# Nanobody edits against a Leptospiraceae anti-sigma factor antagonist

The surface covered by this nanobody lay toward the C-terminal end of its target, an anti-sigma factor antagonist from Leptospiraceae. It combined a largely hydrophobic patch, bordered by charged helix residues, with a neighbouring loop whose backbone was open to hydrogen bonding. All structures here were modelled, and every effect on binding came from computation rather than experiment.

Target sequence: MVIRETSSNQVVVITIEGEVDLYNAKELKDILDDKMRKHQYEIVVNLEKVPFMDSSGIGTLVTAMYKLKKYHGNLKVCSVHGSVAKVFKMTGMESHLEVFDTEEMAVQSLISERNSHSD

Starting nanobody: QVQLQESGGGLVQAGGSLRLSCAASGRTDSISVVGWFRQAPGKEREFVAAISKLFDSTKYVDSVKGRFTISRDNSKNTVYLEMNSLKPEDTAVYYCGAVLGTFNVNLRPSDYNYWGQGTQVTVSS

This is the structural model for those sequences.
């Protein structure tokens, strides 16, 4: 699992490449916790290059999203496909995480929420 | 661009059934959610049902749960609203709308990018 970070308009974009499972989901958790510690509360996770993610990986994202909401931030996901989409549906986690087709749309959604009175 | 065309409306007696179709054409690949809305004379457009293309997740307004079913046929770029046990209060113009880019079924009318022209449903008592 390789994780790259970029930033755009105060939104942190975390791009994951490779499989995410129980053994490396903690690395993802630690990176997300580090962003919260650094007061970076608006996060997009790009899954375009993730061919597989189990329920522990998805659960890590959901847990981080709820933590970020406590700071009036959010976590959004983009480019879900293949077996990852099936795991989202099977676990019901598509009802908890906002999923976008592209990174640009996910980033713009966070910017729009920032400028709004509702969360 | 995306074009939406509703069909299948008409006049039906209370307790009857209709199936509405929303056919999409143009650049349909980016359509992520299709929703059905209805508008009675003098009223605001209200949400009826929505379906996501990626997850097939559905949402219904409470007044139609158990009576209406939303479904889709990928091969035809068509979304259906099967309406059973119709009531006079279901009388309205029914519109389909399409959302690009988000698979969230809990969206407001202002979040929909494209709309059809509408199809009339009239339920007589």

Residues are numbered sequentially along each chain, not by an antibody scheme. In the starting model, the binder's CDR2 covered the patch: Leu54 lay against target Val80 and Ala85, and Ser57 hydrogen-bonded to target Glu94. Between them, Phe55 rested on target Ala85, Phe88, Glu94 and Val99 and made a backbone hydrogen bond to Lys89. In CDR3, binder Gly101, Thr102 and Phe103 ran along the target loop from Val99 to Asp101.

Each mutant was built on and compared with the reference, meaning the best design up to that point. The starting nanobody was the first reference.

## G101Y

G101Y put a large aromatic side chain on binder Gly101, whose backbone was hydrogen-bonded to that of target Asp101. In the prediction, the edit rendered the binder less sticky toward the target, and it was dropped. The mutant could not be placed reliably, so its contacts were unknown. With the backbones so close, there may have been too little room for a ring.

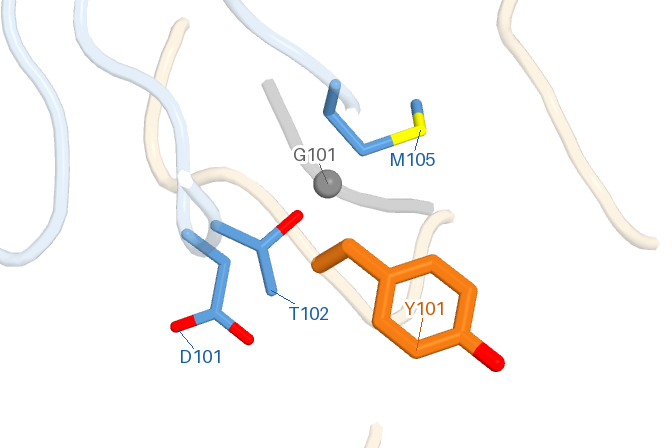
G101Y beside target Asp101, Thr102 and Met105, with the old side chain in gray, the new one in orange and target residues in blue. These views use one predicted model apiece and draw its polar contacts as dashes; the text follows the consensus of the predictions, so the two can differ.

## L54I

L54I exchanged binder Leu54, which sat against target Val80 and Ala85, for its isomer. Predicted affinity declined from the reference, and leucine stayed. No dependable binding pose emerged. Isoleucine is similarly hydrophobic but branches nearer the backbone, so the patch may have been sensitive to shape.

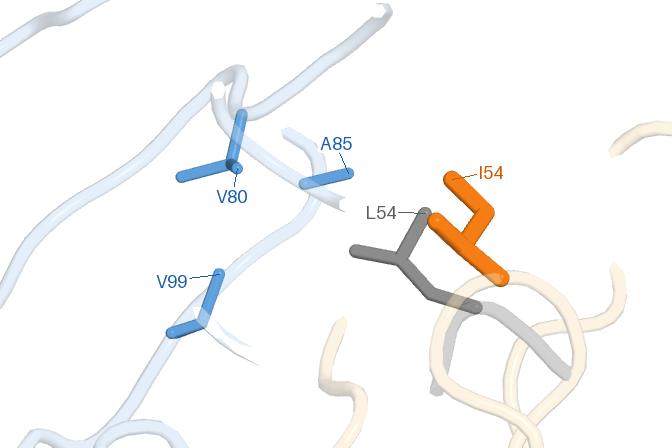
L54I with target Val80, Ala85 and Val99.

## L100W

L100W enlarged binder Leu100, a CDR3 residue with no consistent target contact. The edit was computed to be affinity-reducing and was not kept. The position of the mutant on the target was uncertain, leaving no contacts to explain the result. A bulky indole might have disturbed the adjoining CDR3 residues that did meet the target.

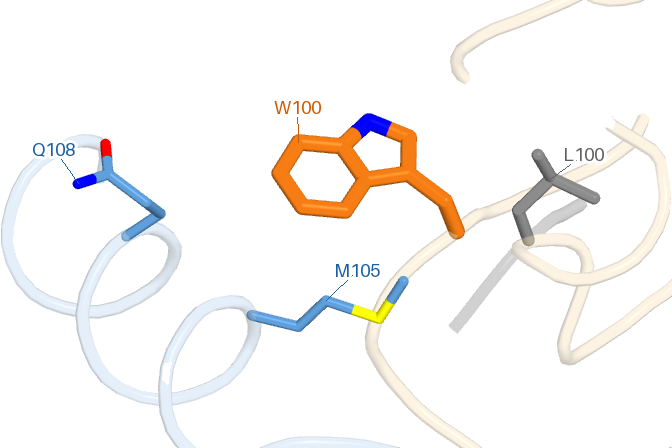
L100W with target Met105 and Gln108.

## G101N

G101N placed a modest polar side chain at binder Gly101, the backbone partner of target Asp101. Its predicted effect on binding, judged against the reference, was a reduction, so glycine remained. This mutant also lacked a trustworthy pose. Asparagine and tyrosine differ widely, which suggested that the position needed glycine's small size or backbone freedom.

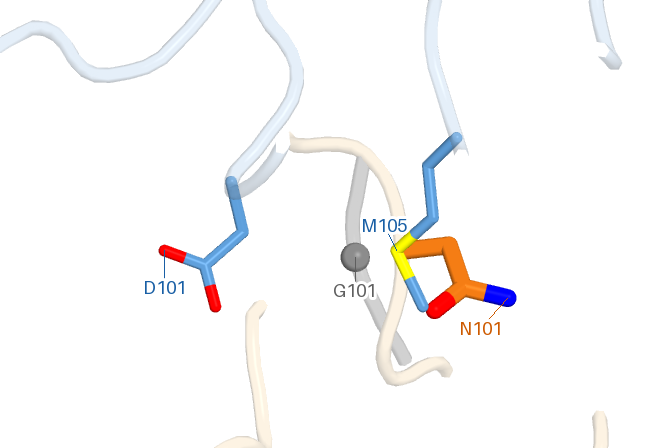
G101N laid onto the earlier design's pose, with target Asp101 and Met105.

## T102R

T102R gave a long, positively charged side chain to binder position 102, where threonine had leaned on target Phe100. With this swap the nanobody ended up a far stronger predicted binder, and the mutant became the reference.

Arg102 kept the contact with Phe100 and formed a salt bridge with target Glu98. Nearby, binder Asn104 gained hydrogen bonds to the backbone of target Leu97 and Val99. Arginine can lay its aliphatic stem against a ring while its tip reaches a carboxylate, which plausibly suited this site. The gain could also have reflected a better seating of CDR3 as a whole.

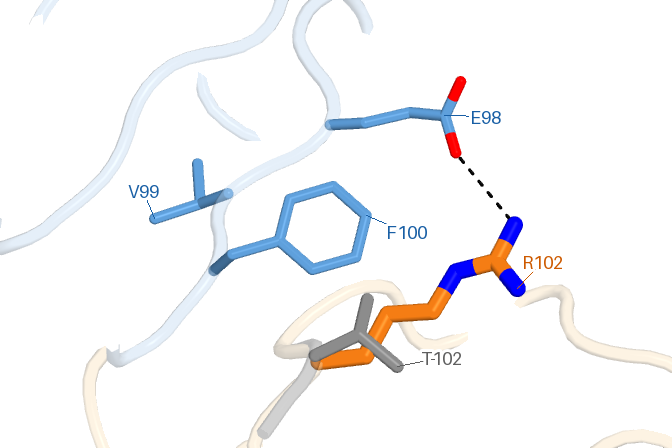
T102R with target Glu98, Val99 and Phe100.

## R102M

R102M replaced binder Arg102, which paired with target Glu98 and rested on Phe100, with a long but uncharged residue. The modelled binder became far less sticky toward the target, and arginine was retained. Met102 touched both Glu98 and Phe100 but could form no salt bridge. A nonpolar group against the carboxylate may have shielded it from water while offering no polar partner in return.

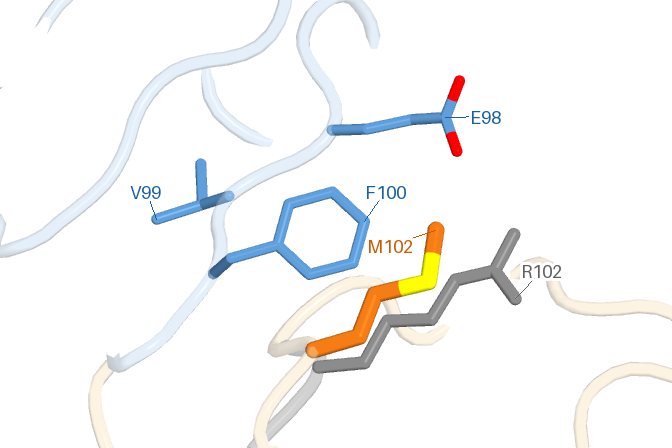
R102M with target Glu98, Val99 and Phe100.

## S57G

S57G removed the side chain of binder Ser57, which hydrogen-bonded to and lay against target Glu94. Predicted affinity fell far below the reference, so the edit was discarded. The modelling gave no reliable pose. The hydroxyl probably helped to anchor CDR2, although the extra flexibility of glycine could also have unsettled the loop.

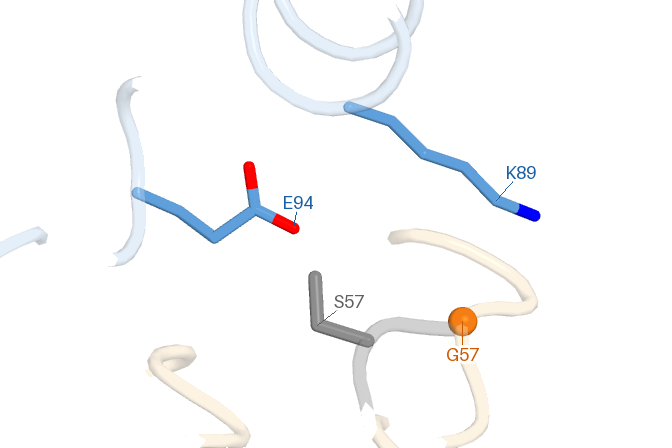
S57G with target Lys89 and Glu94.

## R102N

R102N put a short, neutral amide in place of binder Arg102, with its salt bridge to target Glu98 and its contact with Phe100. The edit was computed to be roughly affinity-neutral, and the reference kept arginine.

Asn102 still touched Phe100, but the salt bridge was gone, as were the hydrogen bonds from binder Asn104 to the target backbone. The contacts did not explain why these losses cost so little. The salt bridge was apparently dispensable, and the contrast with methionine hinted that a polar tip mattered. Polarity alone could not be the whole answer, since threonine is also polar.

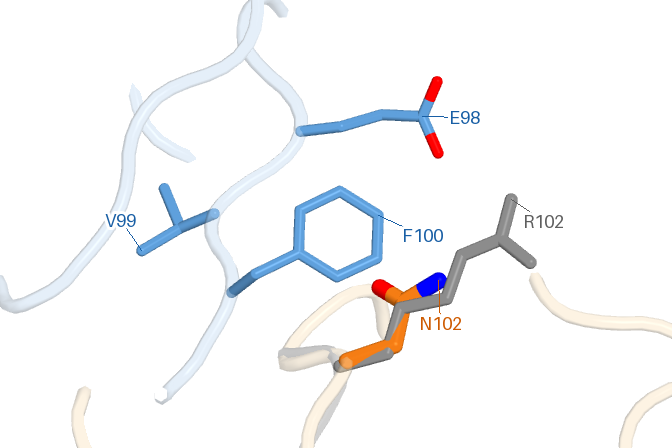
R102N with target Glu98, Val99 and Phe100.

## N104K

N104K lengthened binder residue 104 and made it positive. The asparagine had lain against target Glu98 and hydrogen-bonded to the backbone of Leu97 and Val99. The predicted effect on binding was an improvement, and the new reference carried T102R+N104K.

Lys104 lost those hydrogen bonds and only grazed Glu98, while binder Arg102 now packed against Glu98 as well as pairing with it. Extra positive charge near this acidic stretch may have helped at a distance, or the edit may have let Arg102 settle closer. The lysine's own contacts did not account for the gain.

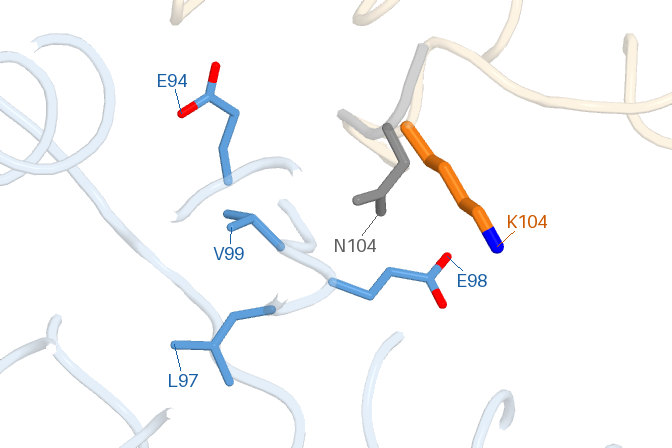
N104K with target Glu94, Leu97, Glu98 and Val99.

## L100I

L100I moved the branch point of binder Leu100, which in this reference just brushed target Met105. With the swap, the nanobody was expected to bind much like the reference, and leucine was left in place. Ile100 made the same faint contact. At the rim of the interface, the difference between two similarly sized side chains probably mattered little.

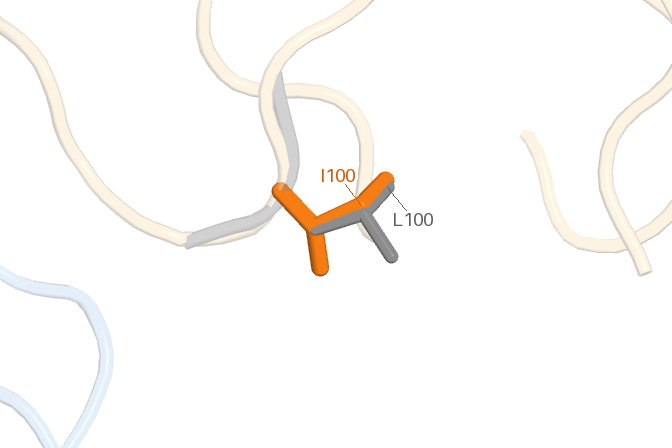
L100I, with no target residue close enough to be drawn.

## L54E

L54E introduced a negative charge at binder Leu54, the residue covering target Val80 and Ala85. In the prediction, this made the binder far less sticky toward the target, and the edit was set aside. Glu54 still reached Ala85 but lost Val80, and binder Asp56 came into contact with target Lys89. The likely cost was that of holding a carboxylate against a nonpolar surface while leaving part of that surface uncovered.

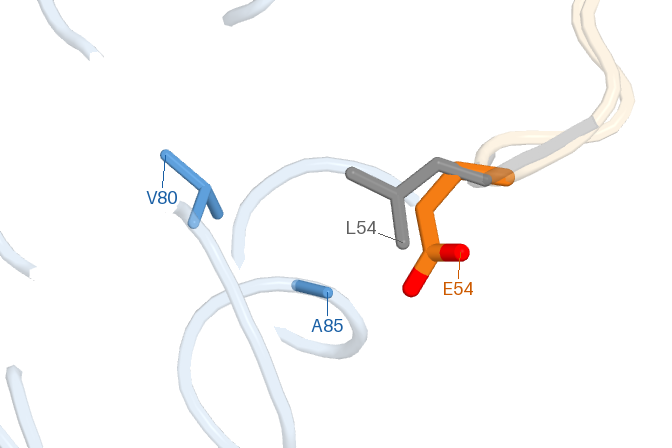
L54E with target Val80 and Ala85.

## G101S

G101S added a small hydroxyl-bearing side chain to binder Gly101, still paired through its backbone with target Asp101. Computed affinity showed a large decline from the reference, and glycine was kept.

Ser101 preserved the backbone hydrogen bond and added a contact with target Met105, so no lost contact explained the drop. Together with the tyrosine and asparagine mutants, the result suggested that even a small side chain crowded the site or strained a backbone conformation that glycine adopts easily.

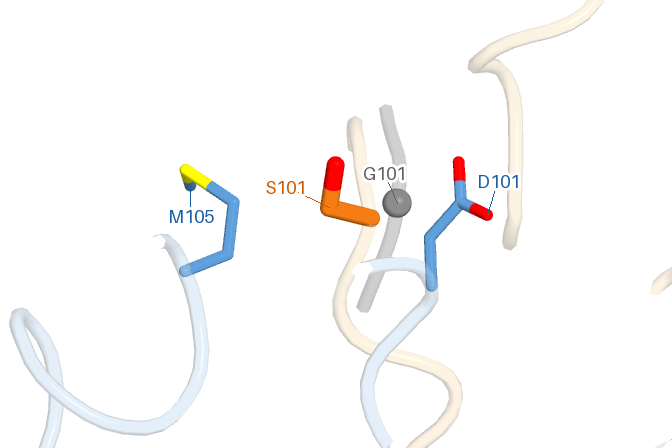
G101S with target Asp101 and Met105.

## L100W on the T102R+N104K background

L100W was now made in a design where binder Leu100 lightly touched target Met105. It was predicted to be affinity-reducing and was not carried forward. Trp100 packed against Met105, and binder Ser30 gained a hydrogen bond to target Asp101, but binder Arg102 lost its packing on Glu98. The ring may have won its contact by shifting CDR3 out of a better position, which would also fit the tolerance of the smaller isoleucine.

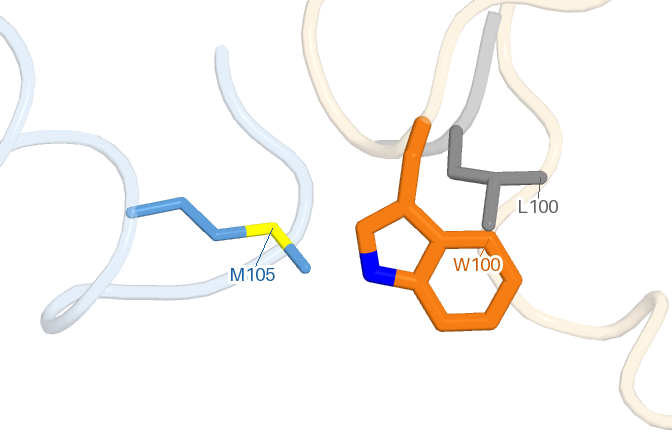
L100W with target Met105.

## L54W

L54W offered a much larger hydrophobic group where binder Leu54 met target Val80 and Ala85. Against the reference, the expected effect on binding was a large reduction, and leucine stayed. No credible pose was found. Tryptophan was probably too bulky, and the isoleucine and glutamate results likewise pointed to a site that needed both leucine's shape and its nonpolar character.

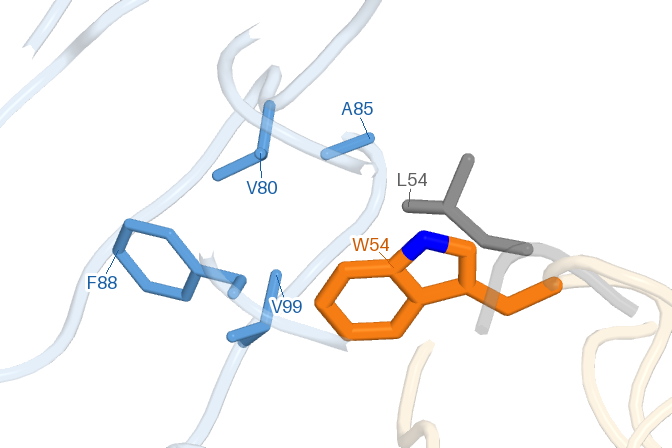
L54W with target Val80, Ala85, Phe88 and Val99.

## F103Y

F103Y added a hydroxyl to binder Phe103, which lay across target Val99, Phe100 and Asp101 and shared a backbone hydrogen bond with Val99. The swap left the nanobody a stronger predicted binder, and this mutant became the reference. Tyr103 kept all of those contacts and added a hydrogen bond to Asp101. The hydroxyl likely found a polar partner at the ring's edge without disturbing the existing fit.

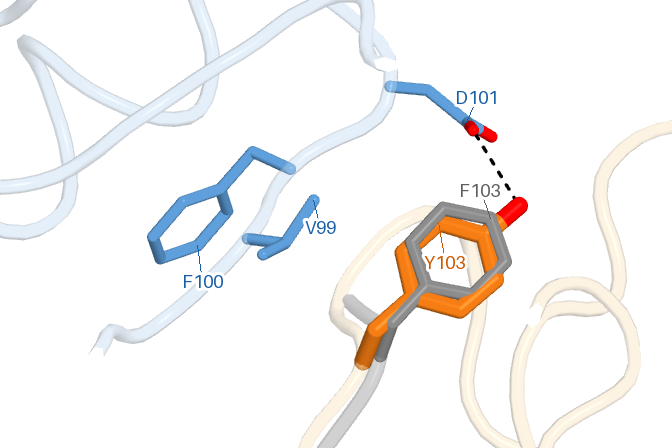
F103Y with target Val99, Phe100 and Asp101.

## Final design: T102R+F103Y+N104K

The best design carried these CDR3 edits with CDR2 unchanged. It was predicted to bind far better than the starting nanobody, and its interface was modelled with confidence.

Final sequence: QVQLQESGGGLVQAGGSLRLSCAASGRTDSISVVGWFRQAPGKEREFVAAISKLFDSTKYVDSVKGRFTISRDNSKNTVYLEMNSLKPEDTAVYYCGAVLGRYKVNLRPSDYNYWGQGTQVTVSS

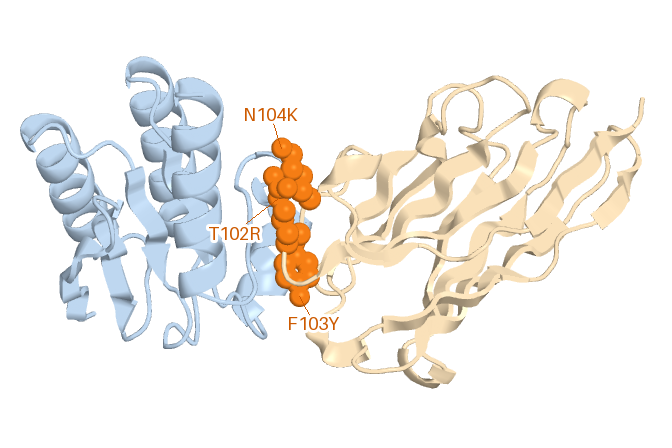
The final complex, with the target in pale blue, the binder in pale orange and the side chains that differ from the start as orange spheres.

## What the predictions favored for this target

On the hydrophobic patch, the predictions favored binder Leu54 over target Val80 and Ala85, with Ser57 hydrogen-bonding to target Glu94. Binder Phe55 covered target Ala85, Phe88, Glu94 and Val99, but it was never edited, so its role was inferred from contacts alone.

Along the target loop, they favored glycine at binder position 101 for backbone pairing with Asp101, and tyrosine at 103 to pair with Val99, cover the loop and hydrogen-bond to Asp101. Binder position 102, beside target Glu98 and Phe100, suited arginine or asparagine, and lysine at 104 was preferred to asparagine despite little direct contact.

The edits to avoid were a change of branching, bulk or charge at binder position 54, loss of the serine side chain at 57, tryptophan at 100, any tested side chain at 101, and methionine at 102. Added contacts did not by themselves mean better predicted binding. The favored designs preserved the backbone pairing and placed polar or positive groups near the target's acidic residues.